Interviewer: The target is a HEPN domain-containing protein from a Candidatus Woesearchaeota archaeon, possibly just one domain.

Target sequence: MNEAVNEYLMKAKQEMKRVDHIYWVSLKYTRTVDVIRNAIERMLNVLFFAVDCFLAYAMKQGKIENIPATPIQKAELAKRILSEADKSELADGIDFYLFLRKLLKAPFSREDEYRKTVRMIVDLEGKYVSVDLEELANYYAKVKAFLSAIEDIVKCEEVL

Starting 79-residue minibinder: SREEARAILREILRDHYEFLKDYDDDDDENAVEEFLEEIGSAVKQYASPEEAERLLSEGEGMTISEFKEFLKEYIERLQ

Here is the predicted structure of the unmutated complex.
């Protein structure tokens, strides 16, 4: 495996260990919006490094000559390559990454802290998104699946 | 009660330790700081601010391997 590809994969997996710790332990004992946000921040780190891992792999395969500077540009490039490789489910995962970025930047409020019904209410440009424990579980599953799929691509040396 | 608080603290710390067992010194060194912050908050809530400060002071700068042993011994002292 290419040294840069392996480095980004390892960083993504290290961040995933932190996501696992927050999701399975921290949230069990501290049901606050701060902990929900910490989990999402670490999920974004997983996805950020997974995108870098994928782009490094795509460069090794000659699909791209340069990697853009900004996270948004990186995400859009990765989405295009995944779509062209008929990996539409993974391309949708890039949209999810961009969604989480917007979610953390948006104004939010807190409800039912320290209860099983804890939730973060996020104002996404006038549309409200409720992030409770069930919704966070959906995010966790998507992040885990995306990282696993990127790992499979680079370890199996799939042709893009 | 005090006994209930101690039992809750022990449970919290054992759950953290079970996840810490999967870490090694190749992992991000900042992991120890994050574990200490969470554990310190639990100790502050279920024991005392003074004990939490001692915990944070003792754990500062440890490697992951050192912290695993430190936390294991700390939990044993709570029994």

How does the binder sit?

Designer: Its first helix lies along target His21, Val25 and Tyr29, an acidic loop meets target Lys17 and Arg18, and its second helix reaches target Arg18, Ser26 and Arg42. Every structure and outcome here is computed, not measured.

Interviewer: Trial 1 is p.Asp15Glu + p.His16Leu + p.Glu34Gln. Binder Asp15 pairs with target Lys28, His16 hydrogen-bonds to target His21, and Glu34 pairs with target Arg18 and Arg42. Does binding strengthen?

Designer: No, predicted binding weakens, and no reliable pose emerges. Lost polar contacts may be responsible, but the substitutions can't be separated.

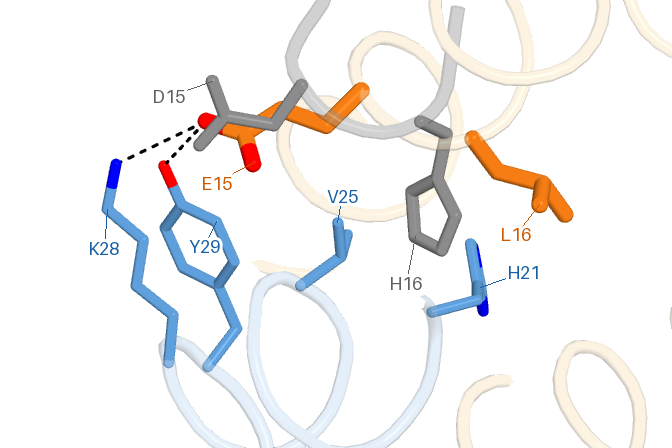
Substitutions p.Asp15Glu + p.His16Leu near target His21, Val25, Lys28 and Tyr29, with old side chains gray, new ones orange and target residues blue. In every panel, a dashed line is a polar contact in that particular model; the text goes by what most predictions agree on, which may be fewer bonds.

Interviewer: Categorise p.Asp26Leu, where the binder's loop aspartate grazes target Gln14.

Designer: Affinity-enhancing in the prediction, making it the current lead. Leucine finds no steady partner, but the pose shifts, bringing binder Tyr23 against target Gln14 and Arg18. The contacts don't clearly explain the gain.

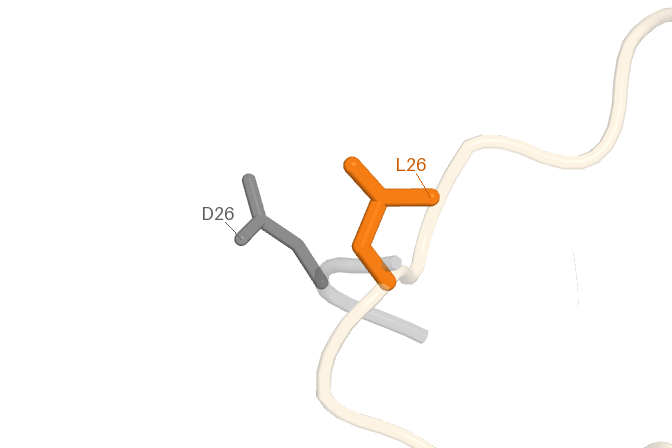
Substitution p.Asp26Leu, with the old binder overlaid on the new pose.

Interviewer: Binder Ala31, in the second helix, brushes target Arg42. Does p.Ala31Asn bind more tightly or more loosely?

Designer: More loosely, by prediction. Asparagine hydrogen-bonds to that arginine, but binder Tyr23 and Asp25 leave target Gln14. The new bond may not repay the loop's rearrangement.

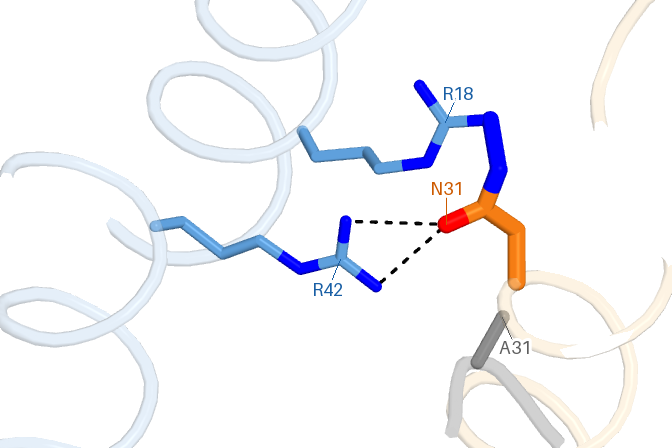
Substitution p.Ala31Asn near target Arg18 and Arg42.

Interviewer: What consequence does p.Glu34Leu + p.Glu38Pro have? Both binder glutamates pair with target Arg18, and Glu38 also hydrogen-bonds to target Ser26 and Asn38.

Designer: Predicted binding becomes far weaker, with no trustworthy pose. Both charges vanish, and proline probably disrupts the helix.

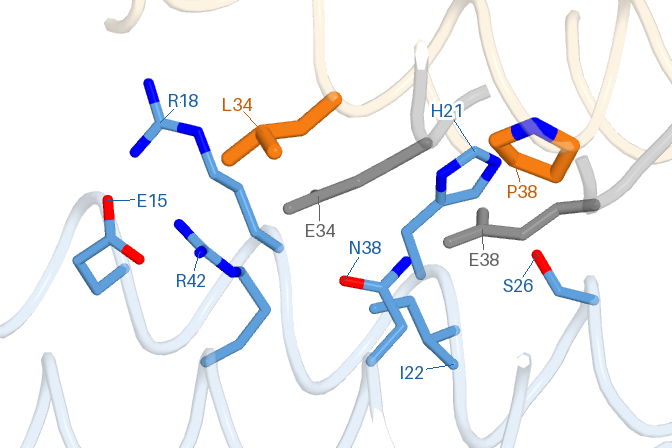
Substitutions p.Glu34Leu + p.Glu38Pro near target Arg18, Ser26, Asn38 and Arg42.

Interviewer: Binder Phe35 rests against target Arg18 and His21. True or false: p.Phe35Asn strengthens binding.

Designer: False; modelled binding weakens. Asparagine only skims those residues, probably lacking the ring's broad surface.

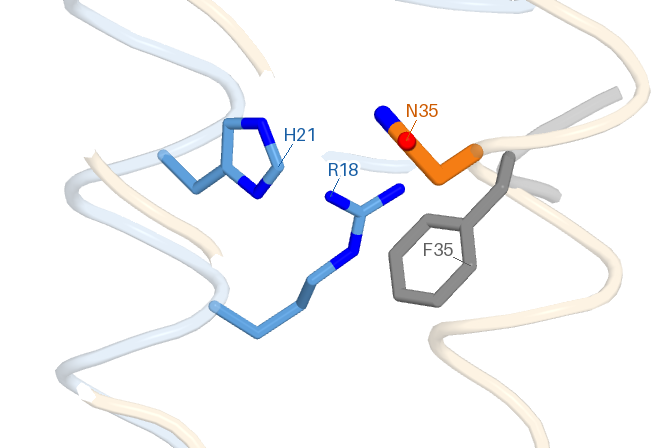
Substitution p.Phe35Asn beside target Arg18 and His21.

Interviewer: Binder Tyr23 contacts target Gln14, Arg18 and Arg42, Glu34 pairs with both arginines, and Ser41 meets target Thr30. Does p.Tyr23Gln + p.Glu34Gln + p.Ser41His strengthen binding?

Designer: No, it is predicted to be much weaker, without a dependable pose. Losing the ring or the charge could matter, as could the bulkier histidine.

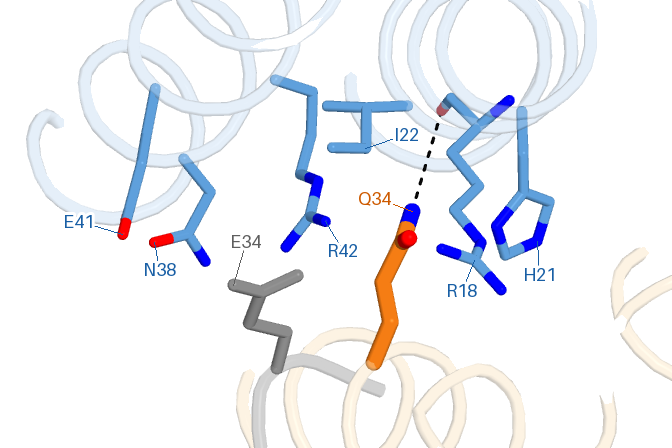
Substitution p.Glu34Gln near target Arg18, Glu41 and Arg42.

Interviewer: Categorise p.Leu26Asn + p.Asn30Ser. Binder Leu26 has no steady partner, and Asn30 grazes target Arg42.

Designer: Affinity-enhancing, as computed, so both enter the current lead. The pose shifts, Asn26 makes a backbone hydrogen bond with target Gln14, and Ser30 hydrogen-bonds to target Arg18. Either could help anchor the loop region.

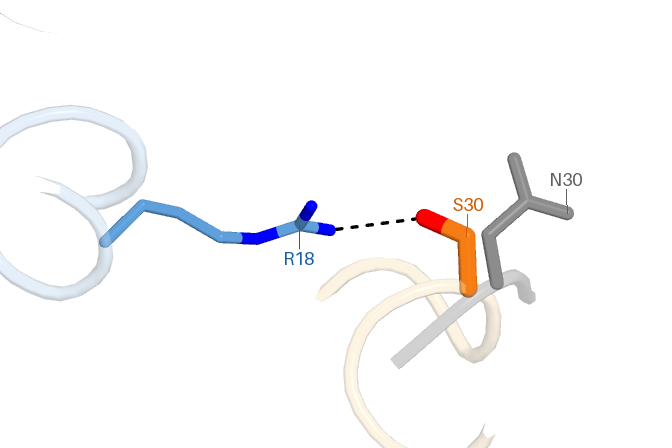
Substitution p.Asn30Ser beside target Arg18, with the old binder overlaid on the new pose.

Interviewer: Binder Glu38 now hydrogen-bonds to target Ser26, while Ser41 has no regular contact. Is p.Glu38Ala + p.Ser41Leu tighter or looser?

Designer: Tighter in the prediction, and both are kept. Ala38 and Leu41 only brush target Ser26 and Thr30, but binder Ser30 adds a backbone hydrogen bond with target Arg18, and Glu34 meets target Ile22. Perhaps the helix seats better.

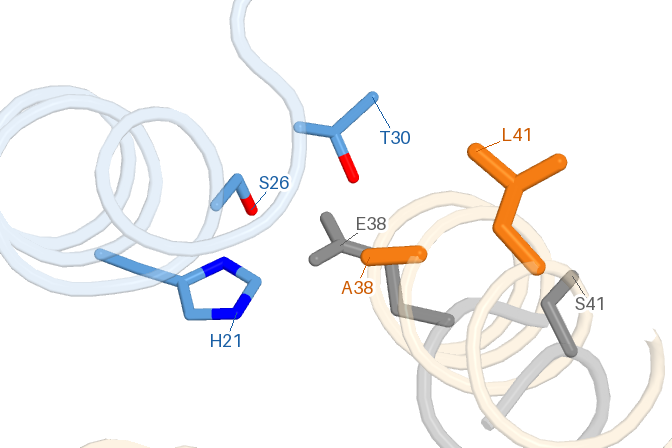
Substitutions p.Glu38Ala + p.Ser41Leu near target His21, Ser26 and Thr30.

Interviewer: What does p.Glu34Ile do? That binder glutamate touches target Ile22 and forms salt bridges with target Arg18 and Arg42.

Designer: Predicted binding becomes far weaker, with no credible pose. This lone substitution suggests that hydrophobic bulk cannot replace a negative charge beside the arginines.

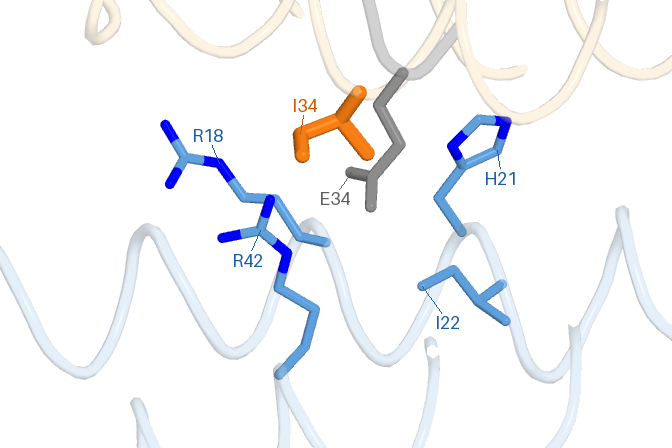
Substitution p.Glu34Ile near target Arg18, Ile22 and Arg42.

Interviewer: Binder His16 hydrogen-bonds to target His21 and touches target Val25, while Ser30 bonds to target Arg18. True or false: p.His16Tyr + p.Ser30Phe strengthens binding.

Designer: False; computed binding is much weaker, and the pose is uncertain. Either larger side chain might crowd the interface.

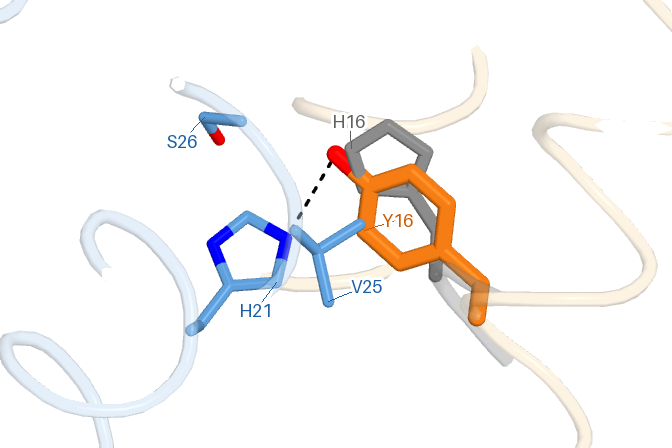
Substitution p.His16Tyr near target His21, Val25 and Ser26.

Interviewer: Binder Phe19 covers target Asp20, His21, Trp24 and Val25, Asp28 grazes target Arg18, and Glu34 holds its salt bridges. Does p.Phe19Leu + p.Asp28Asn + p.Glu34Val strengthen binding?

Designer: No, predicted binding falls sharply, leaving no reliable pose. Losing the charge at binder position 34 could suffice, so this says little about the others.

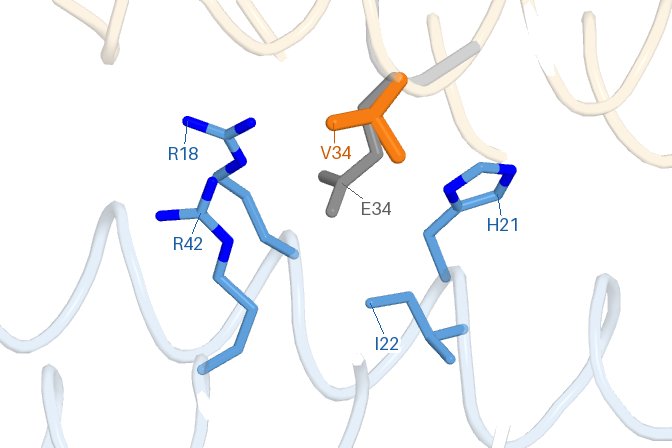
Substitution p.Glu34Val near target Arg18, Ile22 and Arg42, with the variant overlaid on the earlier pose.

Interviewer: Categorise p.His16Trp alone, replacing the binder histidine against target His21 and Val25.

Designer: Strongly affinity-reducing in the prediction, with no convincing pose. Given the leucine and tyrosine variants too, histidine's compact shape and hydrogen bonding probably both matter.

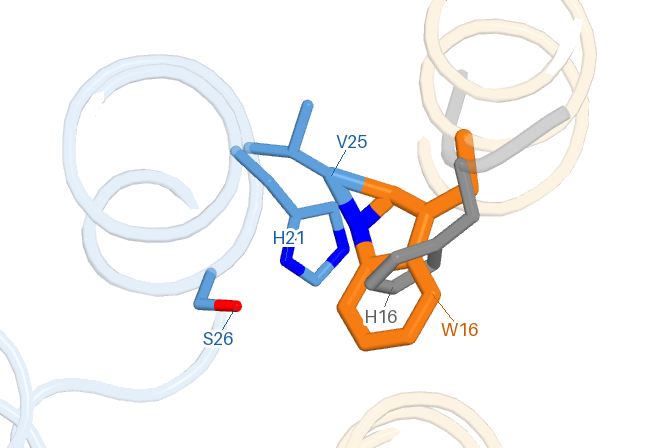
Substitution p.His16Trp near target His21, Val25 and Ser26.

Interviewer: Is p.Asp22Lys + p.Tyr23Phe + p.Glu34Asp tighter or looser? Binder Asp22 has a backbone hydrogen bond with target Lys17, Tyr23 bonds to the backbone of target Lys17 and Arg18, and Glu34 pairs with target Arg18 and Arg42.

Designer: Tighter, as modelled, and all three join the current lead. Lys22 keeps the backbone bond, Phe23 lies against target Lys17 and Arg18 without hydrogen bonding, and Asp34 retains the salt bridge to Arg18. Binder Ala31 also meets that arginine. The shorter acid may allow a closer fit, though no substitution can be credited individually.

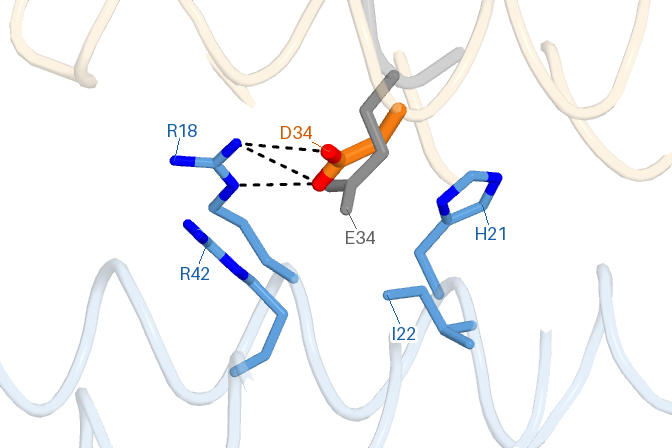
Substitution p.Glu34Asp near target Arg18, Ile22 and Arg42.

Interviewer: What consequence does p.Lys22Gln have, given that binder residue's backbone bond with target Lys17?

Designer: Essentially none; predicted binding is about the same, so lysine stays. Glutamine keeps the bond, which presumably depends little on the side chain.

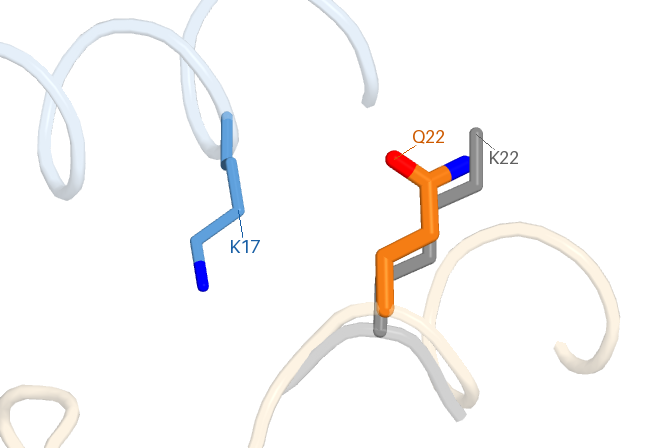
Substitution p.Lys22Gln beside target Lys17.

Interviewer: Binder His16 and Phe35 contact target His21, and Phe23 contacts target Lys17 and Arg18. True or false: p.His16Tyr + p.Phe23Tyr + p.Phe35Ile strengthens binding.

Designer: False; predicted binding is far weaker, with no dependable pose. Earlier leads tolerate Tyr23, so suspicion falls on the substitutions around target His21.

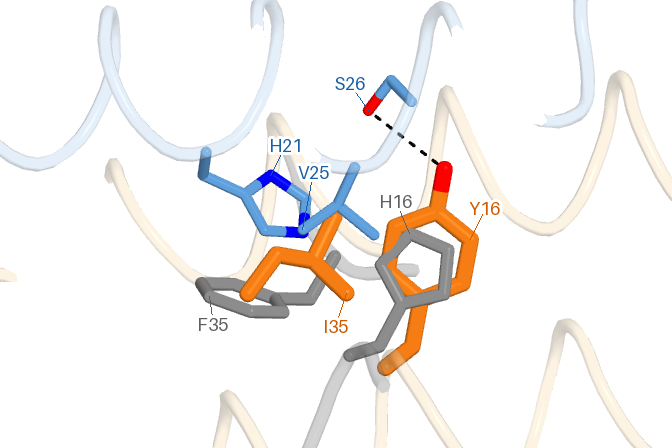
Substitutions p.His16Tyr + p.Phe35Ile near target His21, Val25 and Ser26.

Interviewer: Binder Glu37, in the second helix, skims target Asn38. Does p.Glu37Leu strengthen binding?

Designer: Yes, predicted binding strengthens, and it is kept. Leucine settles against target Asp34 and Asn38, while the binder's own Asp34 gains contact with target Ile22 and a hydrogen bond to target Asn38. Adding nonpolar surface and removing a negative charge near the target's aspartate may both help.

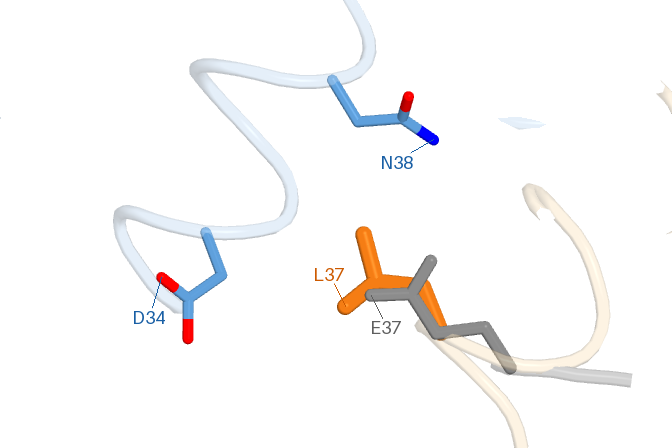
Substitution p.Glu37Leu beside target Asp34 and Asn38.

Interviewer: Which design is best overall?

Designer: That one, carrying p.Asp22Lys + p.Tyr23Phe + p.Asp26Asn + p.Asn30Ser + p.Glu34Asp + p.Glu37Leu + p.Glu38Ala + p.Ser41Leu. It is predicted to bind far better than the start, with a confidently modelled interface.

Final sequence: SREEARAILREILRDHYEFLKKFDDNDDESAVEDFLLAIGLAVKQYASPEEAERLLSEGEGMTISEFKEFLKEYIERLQ

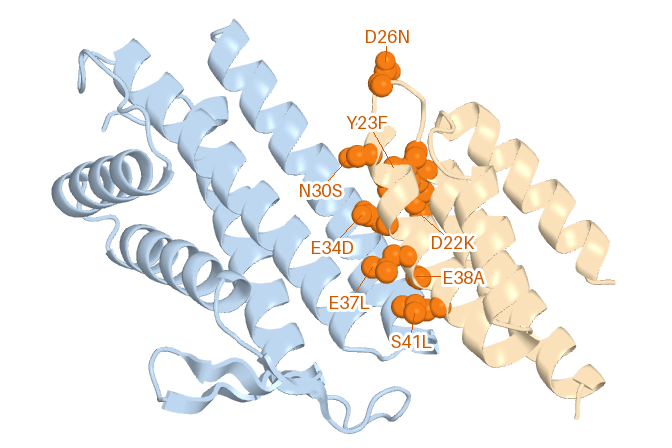
The final complex, with the target pale blue, the binder pale orange and side chains differing from the start as orange spheres.

Interviewer: What does this target want?

Designer: The predictions favor surrounding target Arg18 with an acid at binder position 34, an aromatic ring at 23 and small residues at 30 and 31. Around target His21, they favor binder His16 and Phe35, alongside Phe19. Binder Asp15 stays paired with target Lys28 and Tyr29, though neither it nor Phe19 is tested alone. Along the second helix, they favor leucine at 37 and the combination of Ala38 and Leu41, while position 22 looks tolerant. They disfavor neutralising binder position 34, replacing His16 with bulkier rings, shrinking Phe35 or putting asparagine at 31.